# Mutating a minibinder against an AraC-type DNA-binding protein

The target is an AraC-type DNA-binding protein from Burkholderiaceae.

Target sequence: MKIDPEEARCRAAAPSGAQQIPWLSCALRMLQSDLAAELSMADVAASVNQSVAHFFRTFRLSVGQTPHQWRLNVRIAAAQSDLRELPLCTAEIAQKYGFSDQAHFTRIFRRIVGQTPGAWRRTH

Starting binder: MAKKKKKEKLSKEEAREIIRDLREDAKEIAENDDPLDYLEFYLSVLDELEKEFGIDDDEFKKARKEIKKIAKKLKKKEKKKKKKKR

A model of the two together, with the target as the first chain:
Amino acid sequence: MKIDPEEARCRAAAPSGAQQIPWLSCALRMLQSDLAAELSMADVAASVNQSVAHFFRTFRLSVGQTPHQWRLNVRIAAAQSDLRELPLCTAEIAQKYGFSDQAHFTRIFRRIVGQTPGAWRRTH
Amino acid sequence: MAKKKKKEKLSKEEAREIIRDLREDAKEIAENDDPLDYLEFYLSVLDELEKEFGIDDDEFKKARKEIKKIAKKLKKKEKKKKKKKR
């Protein structure tokens, strides 16, 4: 039994639900690789040799979120780290992670985290 | 070399959940002016669900119409933004 080195790296980076599906782990890594980038989901599916419907179904069932929702969560988690560790203002963090503007970032951050970025920074 | 293109059977409940997720996500995308690519991807998913699994009930038709309407709306907004960039 032989595991491709790329497949092994993808498995290590994936959420636990995706660990049993190597191509999904690779797709998750691709979605994380440049959080500011606009990615074509059809291109991601093609790069892991999956039809768009099979990609979406498997992603949704295994990860528990749509690719859009999951990527928003990853962006917000990275923003939380930046809020704690870097002297960036919320507008700069919003731009860094590909949000259209600060209001958009704040709305998504509050929905996912339960607090505004400013409030969260003060308490963490 | 061999890839497995196994097309798993989709239950009516799985299809309904997928359709609900697509509709909810499409509304969020519209509210936030997120990239149109997500909506085009969702329409491709719906196209495949119809072709591959024969899903054609009223809920599916409503979802397709709703997502198309949102995509058309965002497409108009993107055209306006491109004009302003000049």
């Amino acid at each position: 039994m032989k595991i491709d080195p790329e497949e092994a790296r993808c498995r290590a980076a994936a959420p636990s639900g995706a660990q049993q599906i190597p191509w999904l782990s690779c797709a998750l890594r691709m979605l994380q690789s440049d959080l500011a980038a606009e990615l074509s989901m059809a291109d991601v599916a093609a790069s892991v040799n999956q039809s768009v419907a099979h990609f979406f179904r498997t992603f949704r069932l295994s990860v528990g979120q749509t690719p859009h929702q999951w990527r928003l969560n990853v962006r917000i988690a990275a923003a939380q780290s930046d809020l704690r560790e870097l002297p960036l203002c919320t507008a700069e963090i919003a731009q860094k992670y590909g949000f259209s503007d600060q209001a958009h970032f704040t709305r998504i951050f509050r929905r996912i985290v339960g607090q505004t970025p400013g409030a969260w920074r003060r308490t963490h | 070399m061999a890839k497995k293109k196994k097309k798993e059977k989709l239950s009516k409940e799985e299809a309904r959940e997928i359709i609900r997720d697509l509709r909810e996500d499409a509304k969020e995308i519209a509210e936030n002016d997120d990239p149109l690519d997500y909506l085009e991807f969702y329409l491709s998913v719906l196209d495949e669900l119809e072709k591959e699994f024969g899903i054609d009930d009223d809920e599916f038709k409503k979802a397709r119409k709703e997502i198309k309407k949102i995509a058309k709306k965002l497409k108009k907004k993107e055209k306006k933004k491109k004009k302003k960039k000049r």

All structures and binding effects described here are predicted by computation, and none has been measured in the laboratory.

## Mutant 1: D21M, V45A

Together, D21M and V45A are expected to weaken binding. In the binder's first helix, D21 forms a salt bridge with target R60. Methionine gives up that charge pairing, though it lies against R60, Q65 and T66. In the second helix, V45 rests on target V52, A53 and F56, and the shorter alanine no longer reaches A53. Either loss could matter. The starting design remains the current lead.

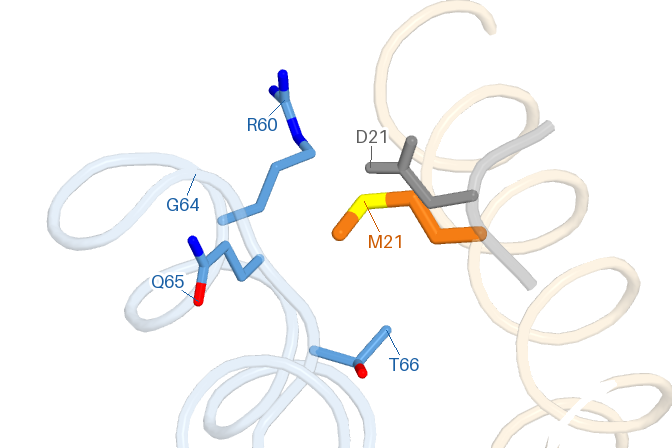
D21M near target R60, Q65 and T66, with the old side chain gray, the new one orange and target residues blue. These views use one predicted model apiece and draw its polar contacts as dashes; the text counts only contacts that most of the models share.

## Mutant 2: E14Q, I18T

As a result of E14Q and I18T, predicted affinity rises. Both sit in the first helix. E14 only grazes target R57, and glutamine makes no lasting contact, while T18 keeps isoleucine's contacts with target F56 and R57. Elsewhere, binder N32 gains a hydrogen bond to target R111 and binder L49 meets target A53, although binder E8 loses its salt bridge to R57. The mutated side chains do not themselves explain the gain. This mutant becomes the current lead.

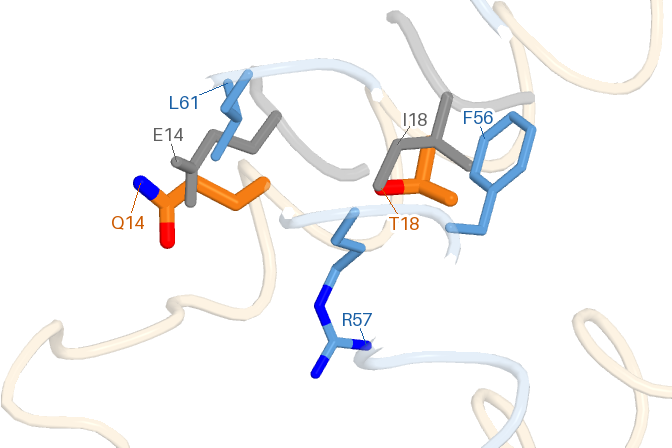
I18T and E14Q beside target F56, R57 and L61.

## Mutant 3: E31D, D37T, Y38W

The computed verdict on E31D, D37T and Y38W is greatly reduced binding. Binder residue 31 trades a salt bridge with target R111 for one with R107. T37 removes a close approach between like charges with target E38, but binder D34 now makes one instead. W38 keeps tyrosine's contacts with target M41 and H68 and adds P67. Binder N32 loses hold of target R107 and I108, so the larger ring or shorter acid may be displacing the nearby loop. The current lead stands.

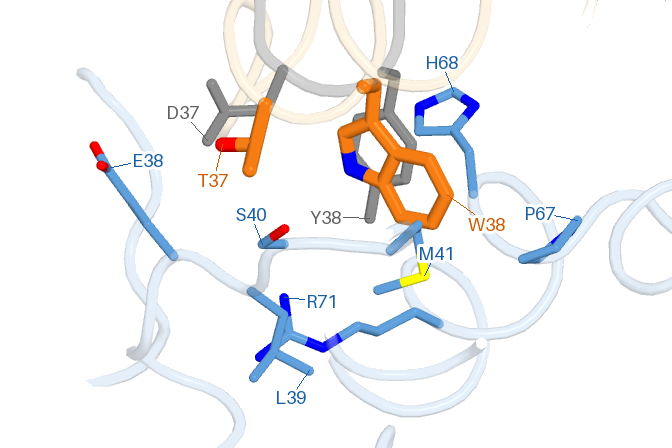
Y38W and D37T near target E38, S40, M41, P67 and H68.

## Mutant 4: K3S, E8F, Y38A

Introducing K3S, E8F and Y38A lowers the binder's predicted affinity. Residue 3 stays clear of the target, while F8, in the same opening loop, reaches target H54. Removing the ring of binder Y38 costs its contact with target M41, and binder D25 lets go of target H68. These losses plausibly outweigh new contacts from binder Q14 and E17 to target R57. The mutations are dropped.

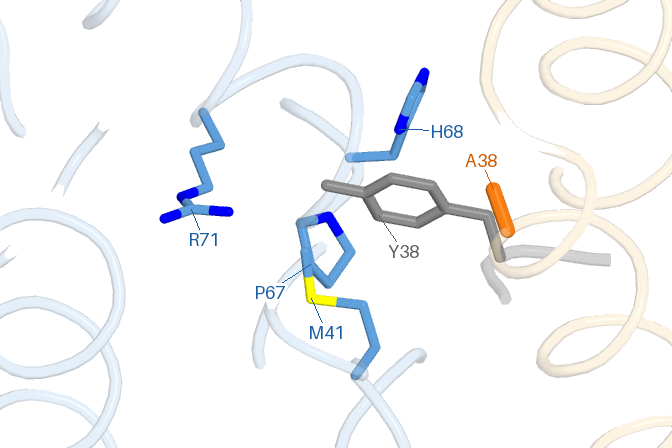
Y38A near target M41, P67 and H68.

## Mutant 5: E8F, I55P, K85R

After E8F, I55P and K85R, the modelled affinity is higher. None of these positions, two in loops and one in the third helix, holds a steady contact with the target, so the effect seems indirect. Binder Q14 now lies against target R57 with a backbone hydrogen bond, and binder E17 forms a salt bridge to it. The same contacts appear in mutant 4, which hints at the shared E8F without isolating it. This is the new current lead.

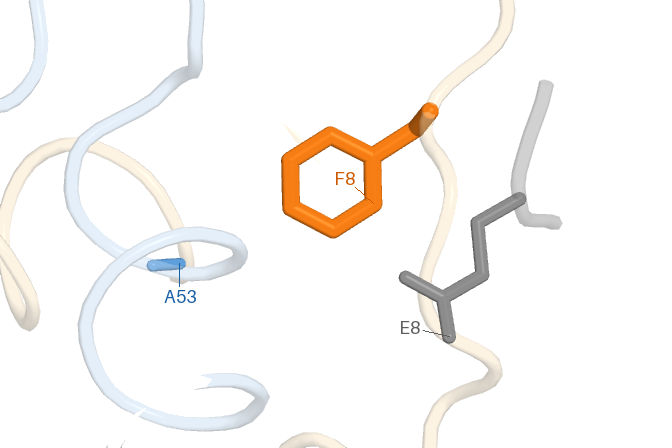
E8F near target A53, with the old binder laid onto the new pose.

## Mutant 6: L22V, I29T, S44F

L22V, I29T and S44F are expected to weaken binding sharply. In the first helix, V22 still meets target F56, but T29 only brushes target H68, where isoleucine sat firmly. In the second, F44 reaches target A42. Hydrogen bonds from binder D25 to H68 and binder N32 to target R111 disappear. Shrinking two hydrophobic side chains may loosen the first helix, or the new ring may crowd the second. The current lead is kept.

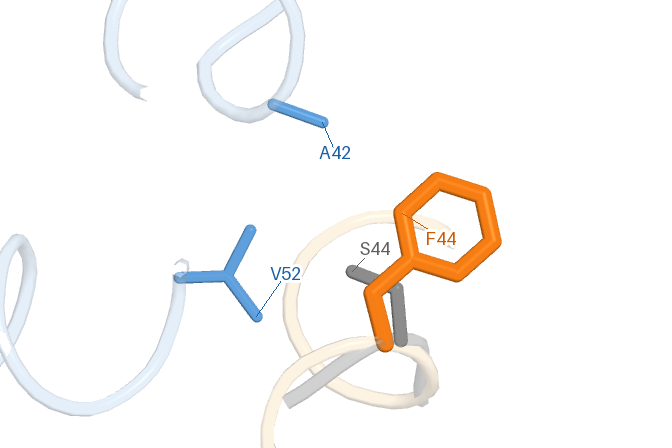
S44F beside target A42 and V52.

## Mutant 7: L10A, P35A, F41L

With L10A, P35A and F41L, much of the predicted affinity is lost. Binder L10 leans on target A53 and R57 from the opening loop, and alanine reaches neither. Binder Q14 and E17 also lose their polar bonds to R57. L41 touches the same hydrophobic patch as phenylalanine (target M41, A42, V52 and F56) but probably fills it less well. Residue 35 makes no steady target contact either way. None of these mutations is retained.

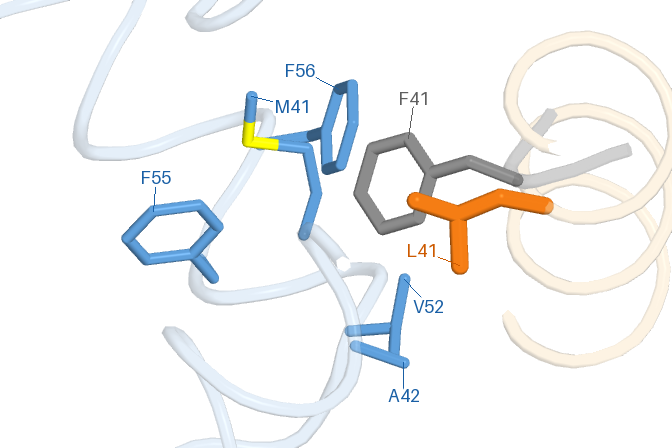
F41L against target M41, A42, V52, F55 and F56.

## Mutant 8: Q14I, D25E, F41S

For Q14I, D25E and F41S, the prediction is far weaker binding. Binder I14 touches target R57 and L61 but lacks the earlier backbone hydrogen bond. Binder D25 hydrogen bonds to target T66, H68 and Q69, whereas the longer glutamate keeps only the bond to T66. Small, polar S41 merely skims the patch that phenylalanine covered, and the binder shifts position. Emptying that hydrophobic patch is a likely contributor. The current lead is unchanged.

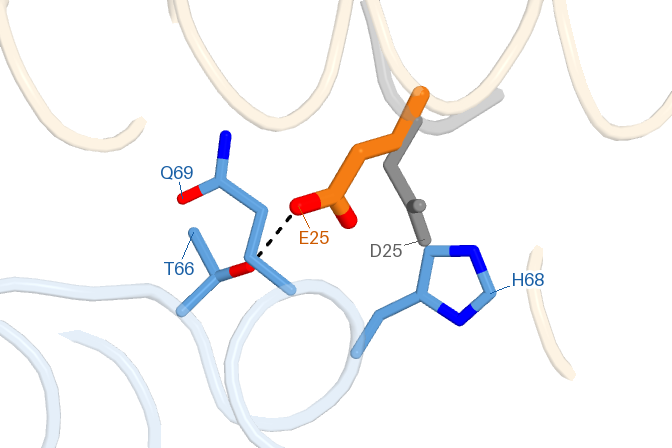
D25E near target T66, H68 and Q69, with the old binder laid onto the new pose.

## Mutant 9: D25S, N32S, V45F

Introducing D25S, N32S and V45F lowers predicted affinity steeply. No reliable bound arrangement emerges, so only the old contacts offer clues. Binder D25 bonds to target T66, H68 and Q69, and binder N32, in the loop after the first helix, engages target R107, I108 and R111. Serine has less reach at both sites. Phenylalanine may also be too large where binder V45 meets target V52 and A53. The current lead stays.

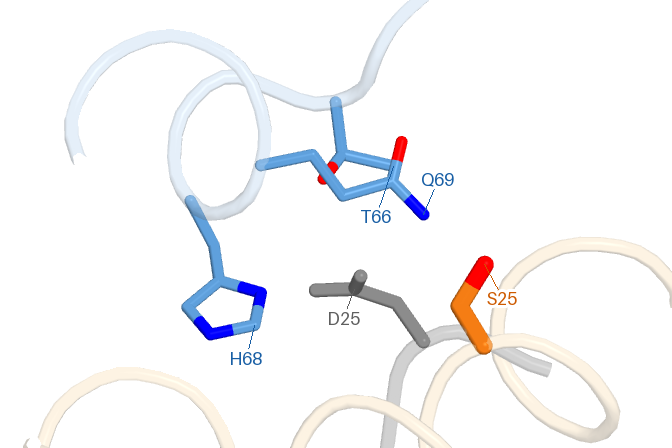
D25S near target T66, H68 and Q69, with the mutant laid onto the earlier design's pose.

## Mutant 10: Q14W, N32D, E48V

After Q14W, N32D and E48V, computed affinity is much lower, and the binder's placement is uncertain. Tryptophan adds bulk where binder Q14 meets target R57, and aspartate removes the hydrogen-bond donor from the N32 side chain. Binder E48, in the second helix, bonds to target S51 and the backbone of V52, which a valine side chain cannot do. The mutant is set aside.

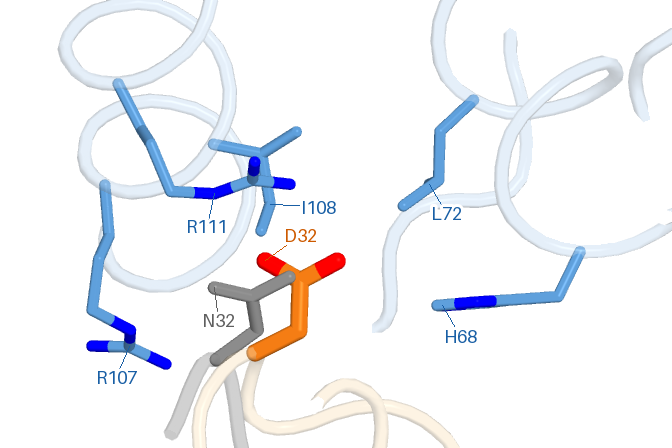
N32D near target H68, R107, I108 and R111, with the mutant laid onto the earlier design's pose.

## Mutant 11: I29Y, N32S, E48Y

I29Y, N32S and E48Y are expected to weaken binding greatly. Again the modelled complex is too uncertain to read. Tyrosine may crowd target H68, which binder I29 touches, and is a poor stand-in for the E48 carboxylate beside target S51 and V52. N32S recurs from mutant 9, though again with other suspects. The current lead holds.

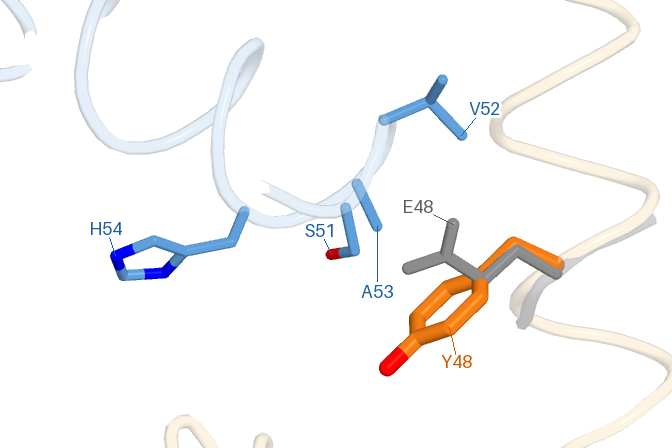
E48Y near target S51, V52 and A53, with the mutant laid onto the earlier design's pose.

## Mutant 12: E17D, D25Y, V45W

As a result of E17D, D25Y and V45W, predicted affinity falls heavily, with no dependable binding mode. Shortening binder E17 may strain its salt bridge with target R57. The other mutations put large rings where compact side chains face target T66 and H68 (residue 25) and V52 and A53 (residue 45), so crowding is a reasonable guess. All three are discarded.

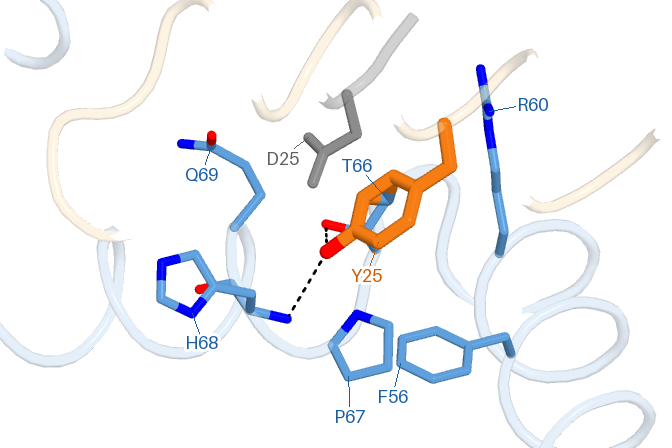
D25Y among target F56, R60, T66, H68 and Q69.

## Mutant 13: E28Q, S44L, E48R

The predicted verdict on E28Q, S44L and E48R is reduced binding. Binder Q28 preserves the hydrogen bond to target Q69, and L44, like serine, makes only glancing contact. R48 lies against target S51 and A53 but loses glutamate's hydrogen bonds. Backbone NH groups near the start of a helix, as at target V52, suit a carboxylate much better than a positive donor like arginine, making this the likeliest cause. The current lead remains.

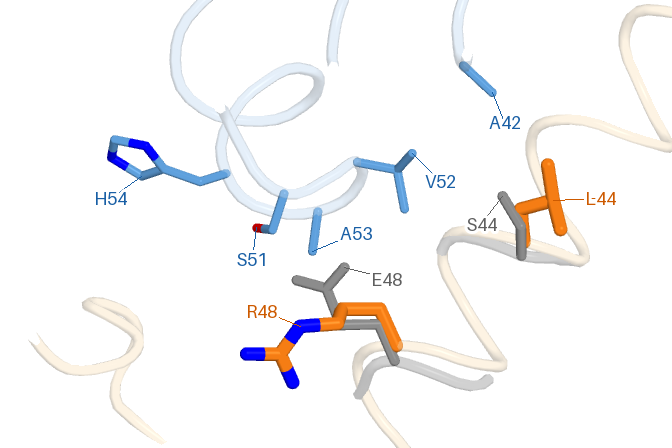
E48R and S44L near target A42, S51, V52 and A53.

## Mutant 14: D21E, K62E

Introducing D21E and K62E lowers modelled affinity. Binder E21 retains the salt bridge to target R60 and the contact with F56, and residue 62, in the third helix, stays off the target. Farther away, binder N32 and D34 lose hydrogen bonds to target R107 and H104, respectively. Contacts at the mutated sites do not account for the decline. Neither mutation is kept.

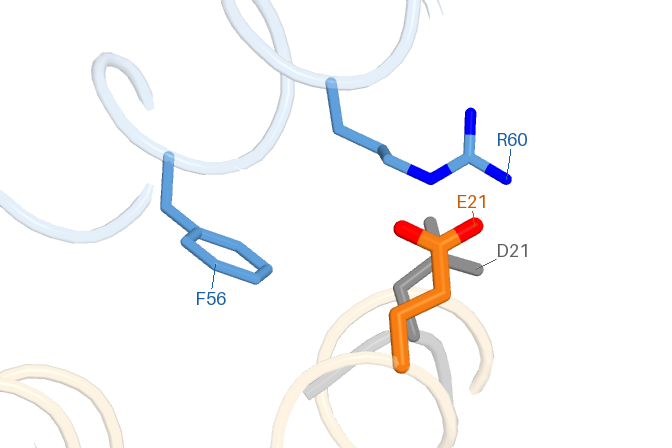
D21E beside target F56 and R60.

## Mutant 15: E28A, N32L, E48V

After E28A, N32L and E48V, predicted affinity is far lower, and no trustworthy complex is found. Each mutation replaces a hydrogen-bonding side chain with hydrocarbon: binder E28 bonds to target Q69, N32 to R111, and E48 to S51 and V52. Leaving those polar groups unpartnered would plausibly be costly. The current lead continues.

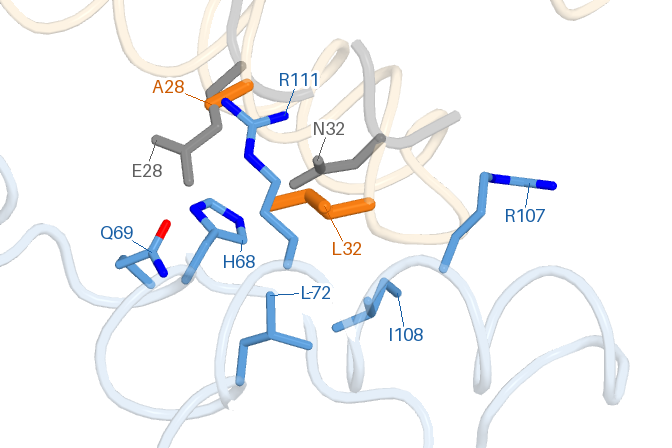
N32L and E28A near target Q69, R107, I108 and R111.

## Mutant 16: D21Q, N32E, D33Q

D21Q, N32E and D33Q are expected to weaken binding severely. Binder Q21 loses both the salt bridge to target R60 and the contact with F56. In the loop, E32 turns toward target R75 and H104, while Q33 gives up a salt bridge to target R107 and touches G98. The binder shifts, and its Q14 and E17 lose their bonds to target R57. Moving the loop's negative charge may pull it out of place. The current lead is retained.

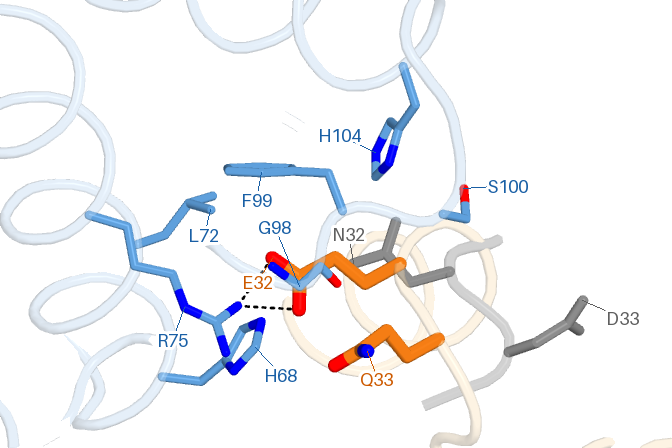
N32E and D33Q near target R75, G98 and H104, with the old binder laid onto the new pose.

## Mutant 17: K7G, D21M, D25S

As a result of K7G, D21M and D25S, predicted affinity increases. Residue 7 does not engage the target. Binder M21 gives up the R60 salt bridge but spreads across target F56, R57, R60 and L61, where its flexible nonpolar chain can meet both hydrophobic residues and arginine stems. S25 drops aspartate's hydrogen bonds, and binder N32 now bonds to the backbone of target H68.

D21M and D25S each appeared in a poorer mutant, alongside a mutation of binder V45. Those V45 changes may have done the harm, or M21 and S25 may work best together. This mutant becomes the current lead.

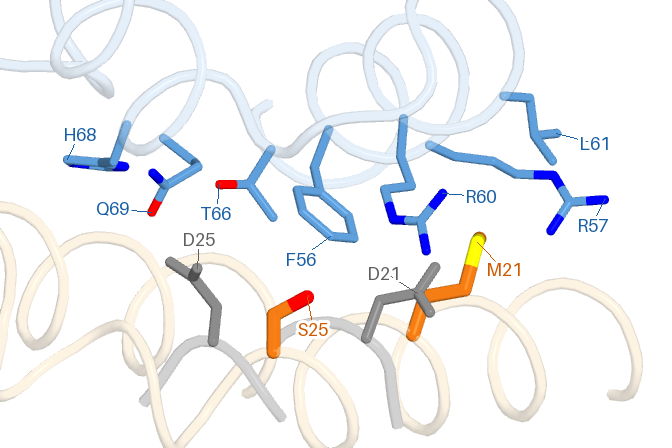
D21M and D25S near target F56, R57, R60, L61 and T66.

## Mutant 18: E28T, E31Y, D34Q

The computed verdict on E28T, E31Y and D34Q is much weaker binding. Binder T28 nearly loses touch with target Q69. Y31 rests against target R111 without the former backbone hydrogen bond, and Q34 reaches target L72. The loop appears to rearrange: binder N32 loses its bond to target H68, and binder D37 comes close to the like-charged target E38. Binder M21 also leaves target R57. The current lead is unchanged.

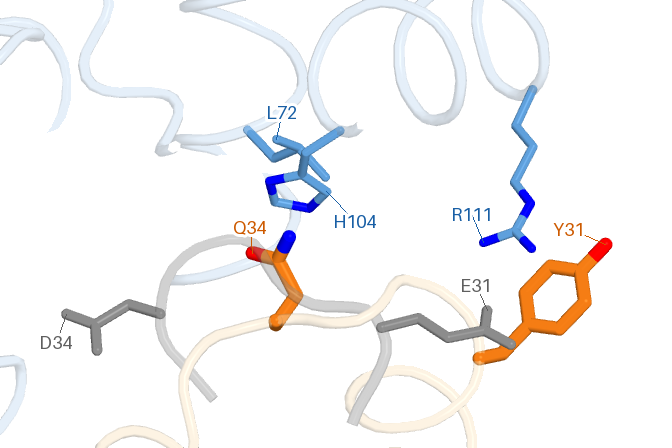
E31Y and D34Q near target L72, H104 and R111, with the old binder laid onto the new pose.

## The final design and what the target favors

The best design is mutant 17, which carries K7G, E8F, E14Q, I18T, D21M, D25S, I55P and K85R. It is predicted to bind far better than the starting design, with a confidently modelled interface.

Final binder: MAKKKKGFKLSKEQARETIRMLRESAKEIAENDDPLDYLEFYLSVLDELEKEFGPDDDEFKKARKEIKKIAKKLKKKEKKKKKKRR

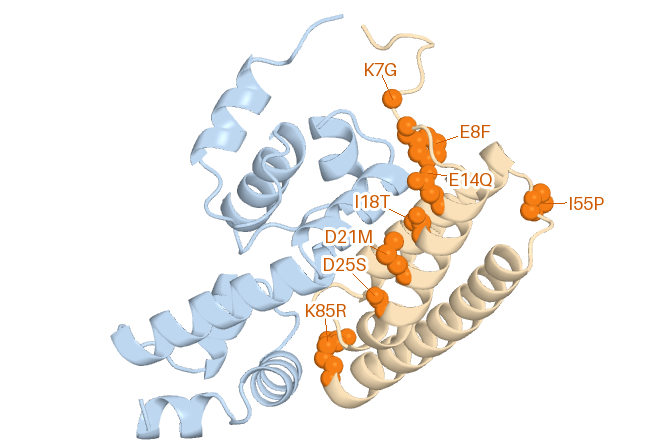
The whole final complex, with the target pale blue, the binder pale orange and side chains that differ from the start as orange spheres.

Because every mutant combines mutations, preferences at single positions are inferences. In the binder's second helix, the predictions favor phenylalanine at 41 over target M41, A42, V52, F55 and F56, and compact valine at 45 against V52 and A53. Tyrosine suits position 38 beside target T66 and H68, and glutamate at 48 accepts hydrogen bonds from target S51 and the V52 and A53 backbone.

The opening loop and first helix gather around target F56 and R57. Here the predictions favor nonpolar L10, M21 and L22, hydrogen bonding from Q14 and T18, and a salt bridge from E17. Small serine works at 25 alongside M21. In the following loop, asparagine at 32 bonds to target H68 and H104, and aspartate at 33 pairs with target R75.

The predictions argue against shrinking binder F41, placing large rings at 25 or 45, or replacing Y38, N32 or E48. Every mutant with such a change fares worse, even when it makes new contacts elsewhere.